# Mutating a minibinder against a Dabb family protein

The target is a bacterial Dabb family protein, possibly one domain of a longer chain. Its site is a mostly helical surface, bordered by loop and strand residues, where hydrophobic and charged side chains mix.

Target sequence: MIRHVIMLKLHEFADGCDKQTNARRVKEMMEAMRGNVAGLHSFEVGINQLDGPQAFDVVLISTLESWEALEAYRVHPLHLEVVELLKKVRSDRVVVDWEIAAT

Starting 93-residue minibinder: SMSEEERRRRELEEELEKAYEELRRLAREYGSSPEAADMYERIAEYLSRMAESPEEFREKFSQFVEILKKYPNPYESLEGLLSLRRLLGDEGV

This is the structural model for those sequences.
Amino acid sequence: MIRHVIMLKLHEFADGCDKQTNARRVKEMMEAMRGNVAGLHSFEVGINQLDGPQAFDVVLISTLESWEALEAYRVHPLHLEVVELLKKVRSDRVVVDWEIAAT
Amino acid sequence: SMSEEERRRRELEEELEKAYEELRRLAREYGSSPEAADMYERIAEYLSRMAESPEEFREKFSQFVEILKKYPNPYESLEGLLSLRRLLGDEGV
């Protein structure tokens, strides 16, 4: 299985909304993928609650069945809806992907 | 002006209607599942919303059709998935 972790930094104001509102919009849209994308297993979205100069704003912690499932996830129409919003509100993105044992 | 922006929006809507017809024709030709056919239409909708002009949409949709002709079920092979990724971009969650 593949662990897929993303951290997002959002603009202070974008798409007519402040950062706190946009973080909730992003989380809501990401939650729509839970249970609706083949090969997507665990799926957890967090909004940062402690400010700091190195803090990011939103985290996704997810597990995909395989490297091929990760590629299918990236081009899935539900994921593309999230991409569309992120292009308007995201200022930075970091990622870590690694293989884990199935449990 | 408002009239020109409205004209471009209407052109994009007309192009998307033509795209639906083409995708339905391809889905019948390839025997695509209802789920796959729906996903292809959703991709066309995405391309329409992201396009800055009707010309850009026509170009991107033409590329998508070429992918479907080469990989009728692009979600079922790594080569098909990578072709979609190149068309759609690599930013997301």
């Amino acid at each position: 299985m593949i662990r897929h972790v993303i951290m997002l930094k959002l603009h202070e104001f974008a798409d007519g909304c402040d950062k706190q509102t946009n973080a909730r919009r992003v989380k809501e849209m990401m939650e729509a993928m839970r249970g609706n994308v083949a090969g997507l297993h665990s799926f957890e979205v967090g909004i940062n609650q402690l400010d700091g100069p190195q803090a990011f704003d939103v985290v996704l912690i997810s597990t995909l069945e395989s490297w091929e499932a990760l590629e299918a996830y990236r081009v899935h129409p539900l994921h593309l809806e999230v991409v569309e919003l992120l292009k308007k509100v995201r200022s930075d993105r970091v990622v870590v992907d690694w293989e884990i044992a199935a449990t | 002006s408002m009239s020109e922006e409205e004209r471009r929006r209407r052109e994009l809507e007309e192009e998307l209607e033509k795209a639906y017809e083409e995708l339905r024709r391809l889905a019948r030709e390839y025997g695509s599942s209802p789920e796959a056919a729906d996903m292809y239409e959703r991709i066309a909708e995405y391309l329409s919303r992201m396009a800055e002009s009707p010309e850009e949409f026509r170009e991107k949709f033409s590329q998508f059709v070429e992918i479907l002709k080469k990989y009728p079920n692009p979600y079922e092979s790594l080569e098909g998935l990578l072709s979609l990724r190149r068309l759609l971009g690599d930013e997301g969650v």

All structures and binding effects here come from computation, not experiment. Each candidate mutates the best design so far and is compared with it; mutated residues always belong to the binder.

## Helix contacts and the C-terminal tail

The first candidate is p.Arg49His + p.Leu82Phe. Arg49 forms a salt bridge with target Glu84, while Leu82 grazes target Glu71. Versus the starting design, the pair is predicted to bind worse. The pose shifts, His49 rests on target Leu80, and Phe82 finds no steady partner. Histidine, shorter and mostly neutral, probably cannot replace arginine's charge pairing.

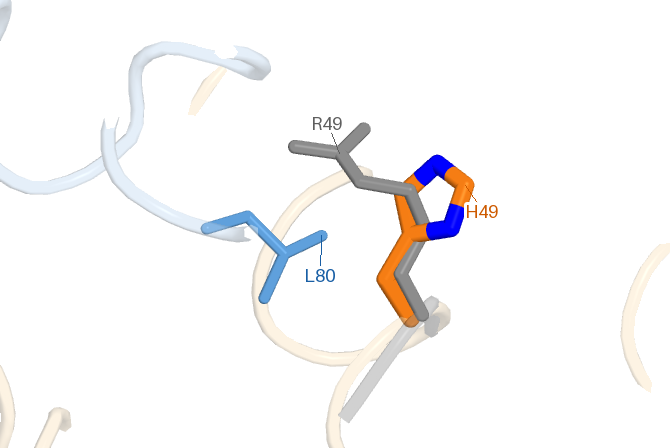
p.Arg49His near target Leu80, with the old binder overlaid on the new pose (old side chain gray, new orange, target blue). The close-ups each come from a single predicted structure, whose polar contacts are dashed; the text follows the consensus of the predictions, so the two can differ.

In p.Leu88Phe + p.Val93Ser, Leu88 starts against target Val75 and Leu80, and Val93 against target Met30, Leu60 and Val82. Once both are in the sequence, expected affinity is lower. Phe88 keeps the same partners, but Ser93 trades its hydrophobic ones for packing and hydrogen bonding with target His79, perhaps a poor exchange.

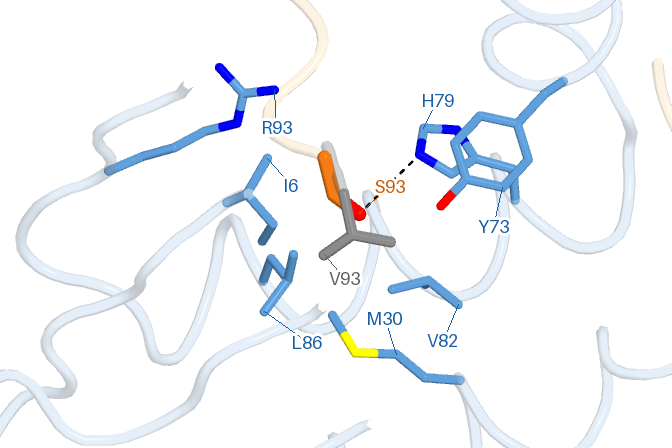
p.Val93Ser with target residues including Met30, Tyr73, His79 and Val82.

Next comes p.Met50Arg + p.Leu81Trp. Met50 lies against target Glu84 and Lys87, and Leu81 against target Glu68, Glu71 and Ala72. This pushes predicted binding sharply downward, and no reliable pose emerges. Tryptophan may be too bulky here, and arginine may repel target Lys87.

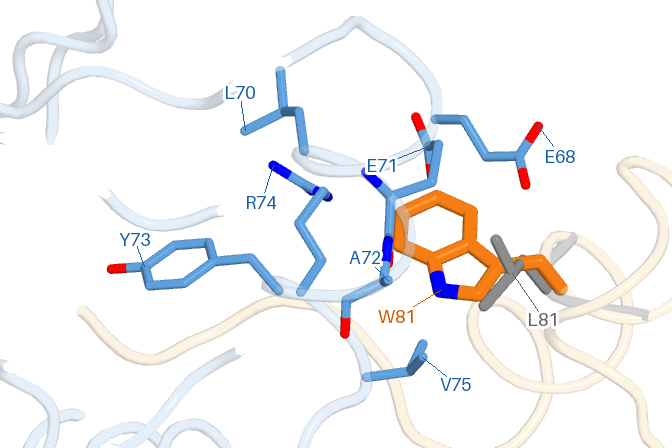
p.Leu81Trp, overlaid on the earlier pose, near target Glu68, Glu71 and Ala72.

The candidate p.Leu88Ile + p.Gly92Gln changes the leucine covering target Val75 and Leu80 and a glycine whose backbone hydrogen-bonds to target Arg93. Following these mutations, the binder is expected to hold less tightly. Ile88 keeps both partners, but Gln92 makes only glancing contacts, and binder Glu91 switches its salt bridge from target Arg90 to Lys87. The tail may need glycine's flexibility.

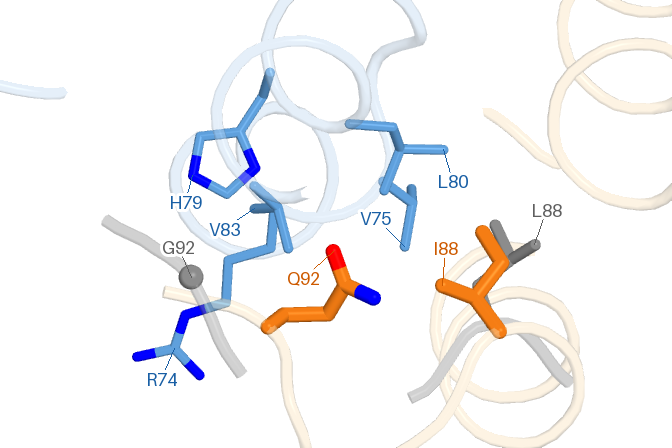
p.Gly92Gln + p.Leu88Ile near target Arg74, Val75, Leu80 and Val83, with the old binder overlaid.

In p.Glu76Arg + p.Val93Trp, Glu76 begins by brushing target Glu68, and Val93 sits among target Met30, Leu60 and Val82. According to the structural model, the pair decreases binding. Arg76 stays peripheral, while Trp93 lies on target His79 and Val83 instead. Like serine, it gives up valine's hydrophobic partners, which may contribute.

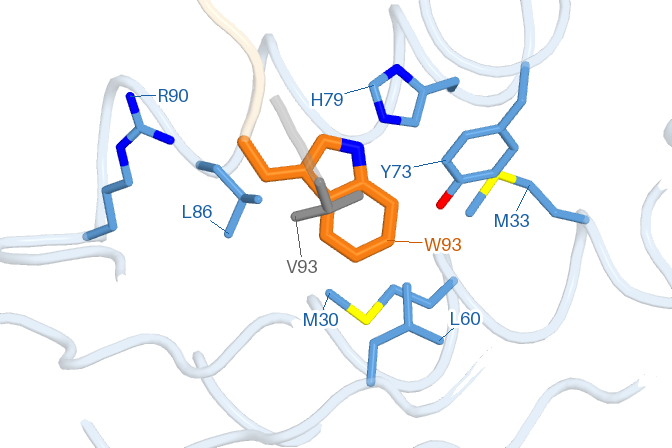
p.Val93Trp near target Met30, Leu60 and His79, with the old binder overlaid.

The pair p.Leu81Phe + p.Asp90Asn alters the leucine against target Glu68, Glu71 and Ala72, and an aspartate with a backbone hydrogen bond to target Arg74. With it, the modelled complex seems far more loosely bound, and its geometry is uncertain. An aromatic ring may again crowd position 81, though removing a negative charge near target Arg74 could also matter.

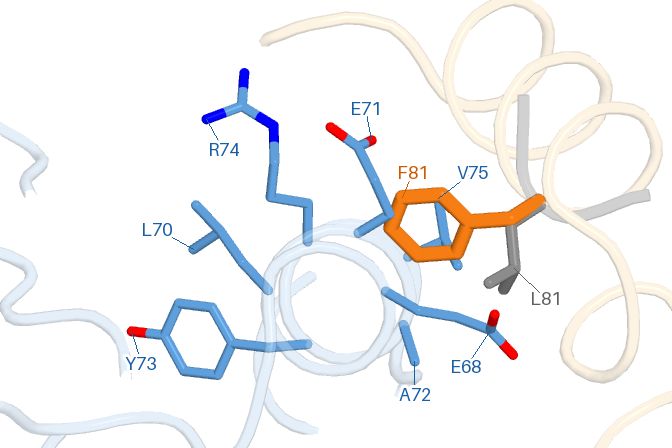
p.Leu81Phe, overlaid on the earlier pose, near target Glu71, Ala72 and Val75.

## The faces of binder helices 2 and 4

Next is p.Tyr20Lys + p.Met39Gln + p.Tyr46Phe + p.Tyr75Leu. Tyr20 has no steady target contact, Met39 touches target His76 and Pro77, and Tyr46 covers target Leu80. Tyr75 packs against target Val75 and hydrogen-bonds to its backbone. Versus the best design so far, this set is predicted to bind better, and all four mutations are kept.

Lys20 remains uninvolved, Gln39 retains target Pro77, and Leu75 only skims target Val75. Phe46, lacking the hydroxyl, reaches both Leu80 and Val83 on the target, plausibly suiting that hydrophobic patch. Elsewhere, binder Leu78 meets target Glu71, and binder Asp90 forms a salt bridge with target Arg74. No single mutation can take the credit.

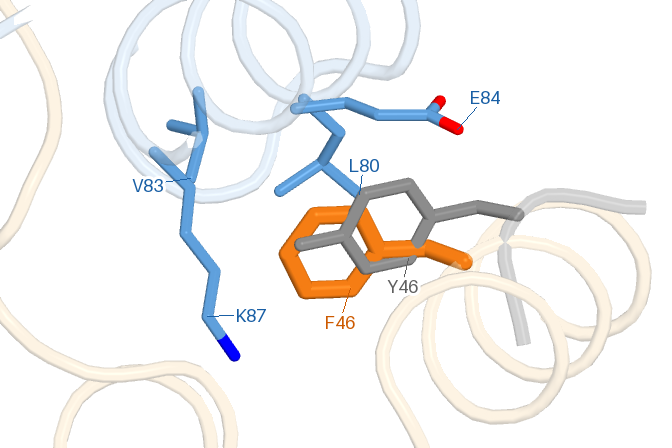
p.Tyr46Phe with target Leu80, Val83, Glu84 and Lys87.

The candidate p.Arg49Leu + p.Leu81Asn replaces the salt-bridge partner of target Glu84 and the leucine on target Glu71 and Ala72. Once these are in place, predicted affinity is much lower, with no dependable pose. Losing a charge pair and making a packed position polar could each be costly.

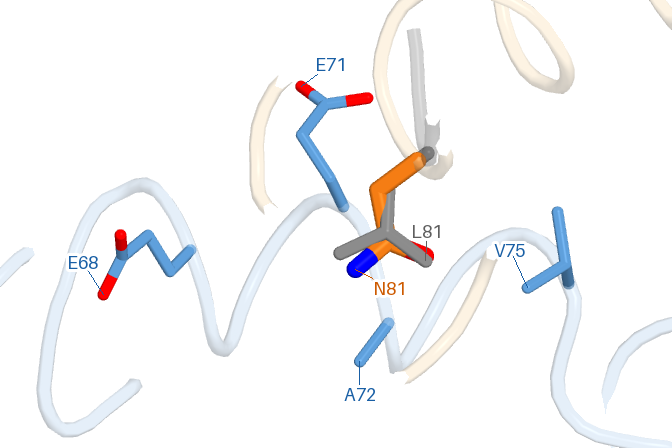
p.Leu81Asn with target Glu68, Glu71, Ala72 and Val75.

In p.Leu78Ile + p.Leu81Ile, both leucines initially touch target Glu71, and Leu81 also touches target Ala72. These swaps push computed binding steeply downward. Ile78 moves to target Glu68, Ile81 keeps its partners, and binder Asp90 loses its salt bridge. Isoleucine branches close to the backbone, which may suit this helix less well.

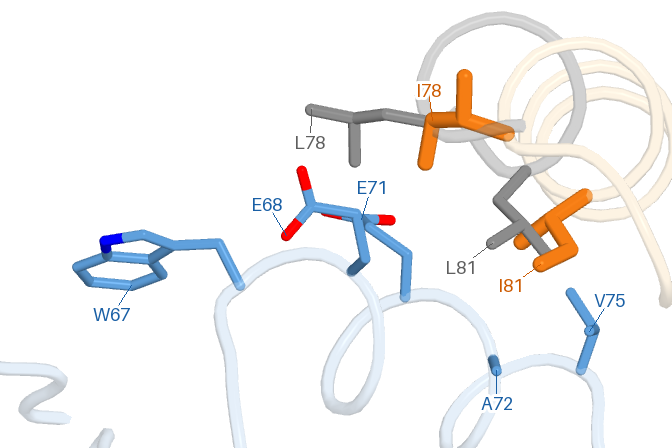
p.Leu81Ile + p.Leu78Ile with target Trp67, Glu68, Glu71 and Ala72.

Next comes p.Glu21Ala + p.Leu47Met + p.Leu78Pro + p.Asp90Val. Glu21 and Leu47 have no steady target partners, Leu78 touches target Glu71, and Asp90 pairs with target Arg74. Following these mutations, the binder is expected to bind less tightly. Ala21 and Met47 remain uninvolved, and Val90 packs against target Arg74 and Val83. Pro78 only grazes target Glu68, so lost packing or a disturbed helix may be responsible.

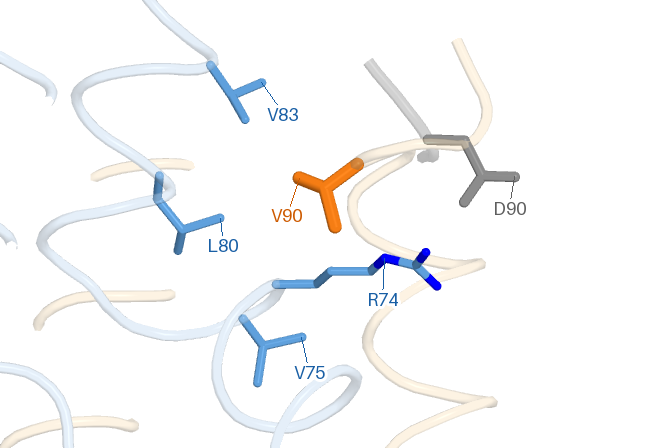
p.Asp90Val with target Arg74, Val75, Leu80 and Val83.

## Around target Glu71 and Arg74

In p.Leu82Phe + p.Arg85Lys + p.Gly89Thr + p.Asp90Glu, Leu82 starts against target Glu71, and Arg85 forms a salt bridge with it. Gly89 has no steady contact, and Asp90 pairs with target Arg74. According to the structural model, the set greatly decreases binding. Phe82 and Lys85 preserve their contacts, Thr89 reaches target Val83, and Glu90 exchanges the salt bridge for a backbone hydrogen bond. The contacts do not readily explain so large a drop.

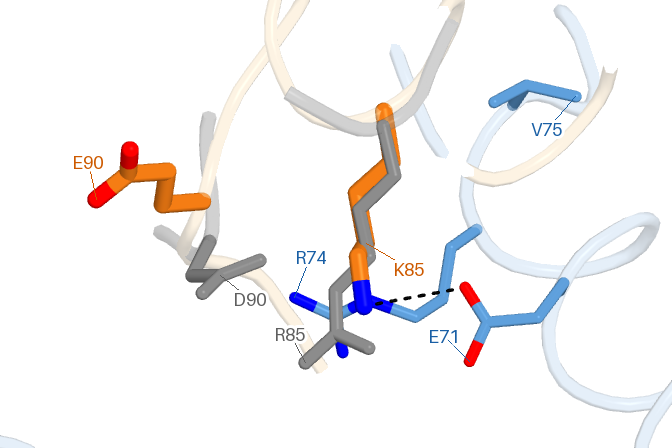
p.Arg85Lys + p.Asp90Glu with target Glu71, Arg74 and Val75.

The pair p.Asp90Val + p.Glu91Asp changes two residues that form salt bridges, with target Arg74 and Arg90 respectively. With it, the modelled complex seems more tightly bound, so both mutations carry forward. Val90 packs against target Arg74 and Val83. Asp91 lies against target Arg93 and makes backbone hydrogen bonds to target Arg74 and Arg93. Close packing may outweigh exposed charge pairs, which compete with water. Val90 also appeared in the candidate containing Pro78, so its effect cannot be judged apart from its companions.

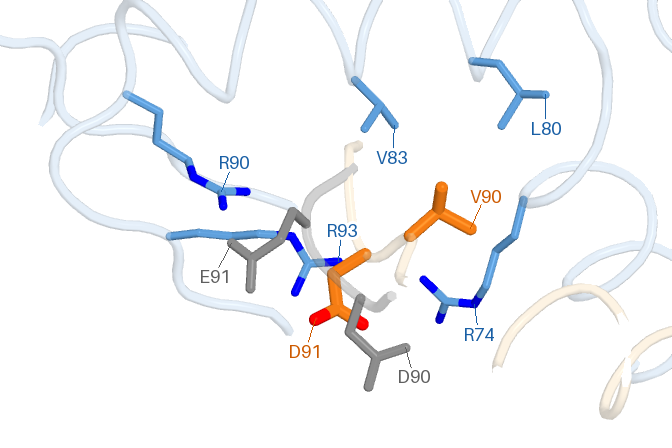
p.Glu91Asp + p.Asp90Val with target Arg74, Val83, Arg90 and Arg93.

## Along the target's helical surface

In p.Phe46Met + p.Leu78Ile, Phe46 begins on target Leu80 and Val83, and Leu78 on target Glu71. Versus the best design so far, the pair is predicted to bind far worse. Ile78 keeps its partner, but Met46 reaches only target Leu80, and binder Met50 loses target Glu84 and Lys87. The rigid ring may support neighbouring contacts, although Ile78 has now featured in two steep declines.

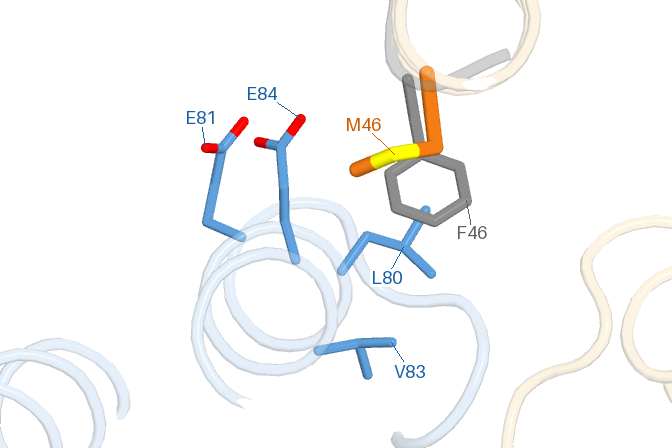
p.Phe46Met with target Leu80, Glu81, Val83 and Glu84.

The candidate p.Arg49Met + p.Leu84Phe replaces the arginine paired with target Glu84 and a leucine that skims target Val75. Once both are present, expected affinity is much lower. Met49 still touches target Glu84 but cannot form a salt bridge, and Phe84 remains marginal. This suggests that charge matters at position 49.

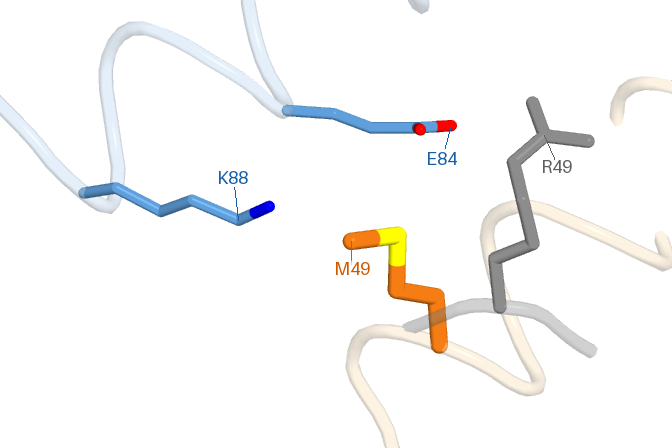
p.Arg49Met with target Glu84 and Lys88.

Next is p.Phe46Ile + p.Leu81Ile + p.Leu84Ala + p.Arg85Glu. Phe46 covers target Leu80 and Val83, Leu81 touches target Glu71 and Ala72, Leu84 grazes target Val75, and Arg85 pairs with target Glu71. The set pushes predicted binding far downward, leaving no trustworthy pose. Glu85 would put a negative charge beside target Glu71, possibly compounding poorer hydrophobic packing.

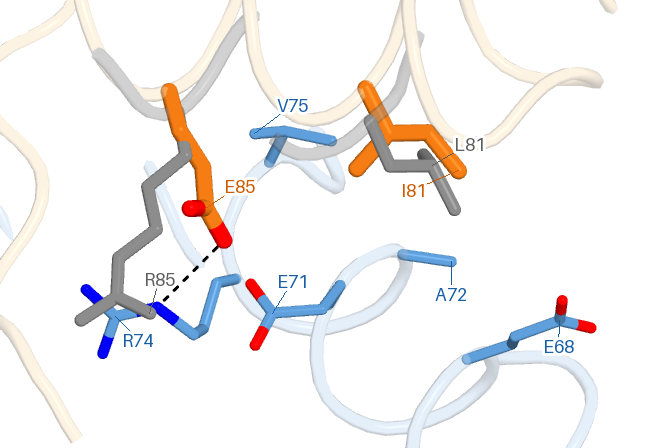
p.Arg85Glu + p.Leu81Ile with target Glu71, Ala72 and Arg74.

In p.Ile43Gln + p.Leu78Tyr, Ile43 initially brushes target Val75 and Leu80, and Leu78 touches target Glu71. Following these mutations, the binder is expected to bind more tightly, and both are kept. Gln43 hydrogen-bonds to the backbone of target Val75, while Tyr78 spreads across target Trp67, Glu68 and Glu71. These gains apparently outweigh contacts lost between binder Phe46 and target Val83, and between binder Asp91 and target Arg93.

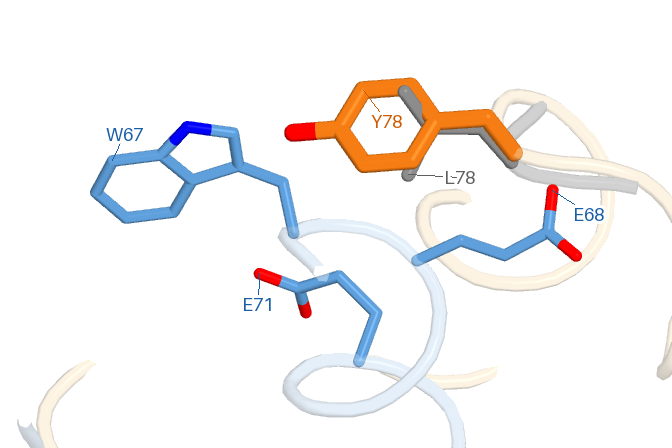
p.Leu78Tyr with target Trp67, Glu68 and Glu71.

The set p.Met50Trp + p.Leu75Gly + p.Glu76Phe + p.Leu82Asp involves four contacts: Met50 lies on target Glu84 and Lys87, Leu75 grazes target Val75, Glu76 grazes target Glu68, and Leu82 packs against target Glu71. According to the structural model, it greatly decreases binding. Trp50 and Phe76 retain their partners, Gly75 loses contact, and Asp82 places a negative charge beside target Glu71. Repulsion is a likely contributor.

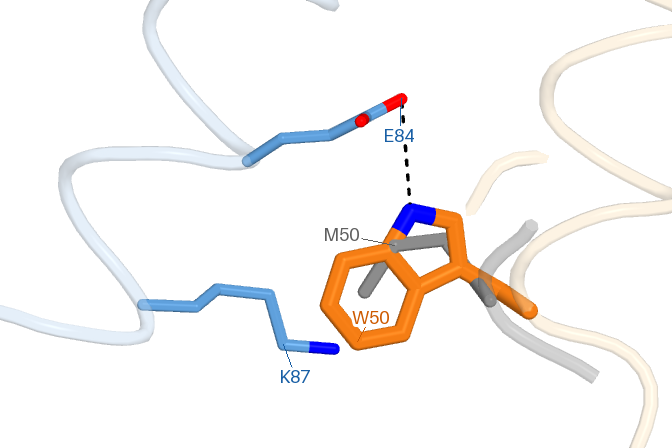
p.Met50Trp with target Glu84 and Lys87.

## What this surface asks of a binder

The best design overall carries p.Tyr20Lys + p.Met39Gln + p.Ile43Gln + p.Tyr46Phe + p.Tyr75Leu + p.Leu78Tyr + p.Asp90Val + p.Glu91Asp. It is predicted to bind far better than the starting design, and its interface is modelled with confidence.

Final sequence: SMSEEERRRRELEEELEKAKEELRRLAREYGSSPEAADQYERQAEFLSRMAESPEEFREKFSQFVEILKKYPNPLESYEGLLSLRRLLGVDGV

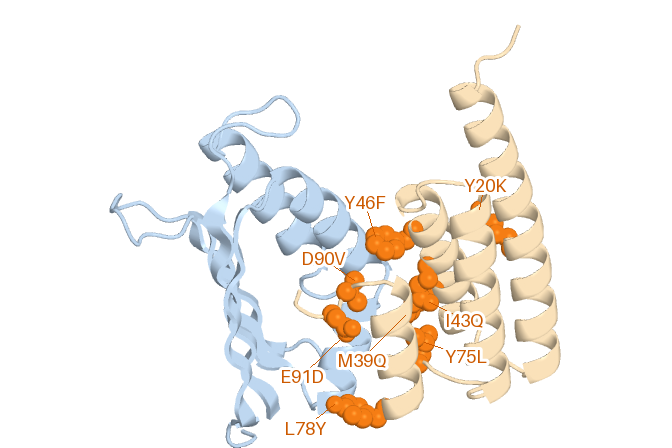
The final complex, with the target pale blue, the binder pale orange and side chains that differ from the start as orange spheres.

Because mutations came in groups, individual preferences remain inferences. The predictions favor hydrophobic cover for target Val75, Leu80 and Val83, supplied by binder Phe46, Leu88 and the tail's Val90 and Val93. They favor a broad aromatic side chain at binder position 78, against target Trp67, and a hydrogen-bond donor such as Gln43 facing the backbone of target Val75. Binder Arg49 and Arg85 provide positive partners for target Glu84 and Glu71, Met50 lies across target Glu84 and Lys87, and Gly92 offers a backbone hydrogen bond to target Arg93.

Binder Leu81 appears especially sensitive: every candidate replacing it, whether with an aromatic, polar or isomeric side chain, has much weaker predicted binding. The predictions also argue against removing the charge at binder position 49, putting isoleucine or proline at 78, or placing acidic side chains beside target Glu71.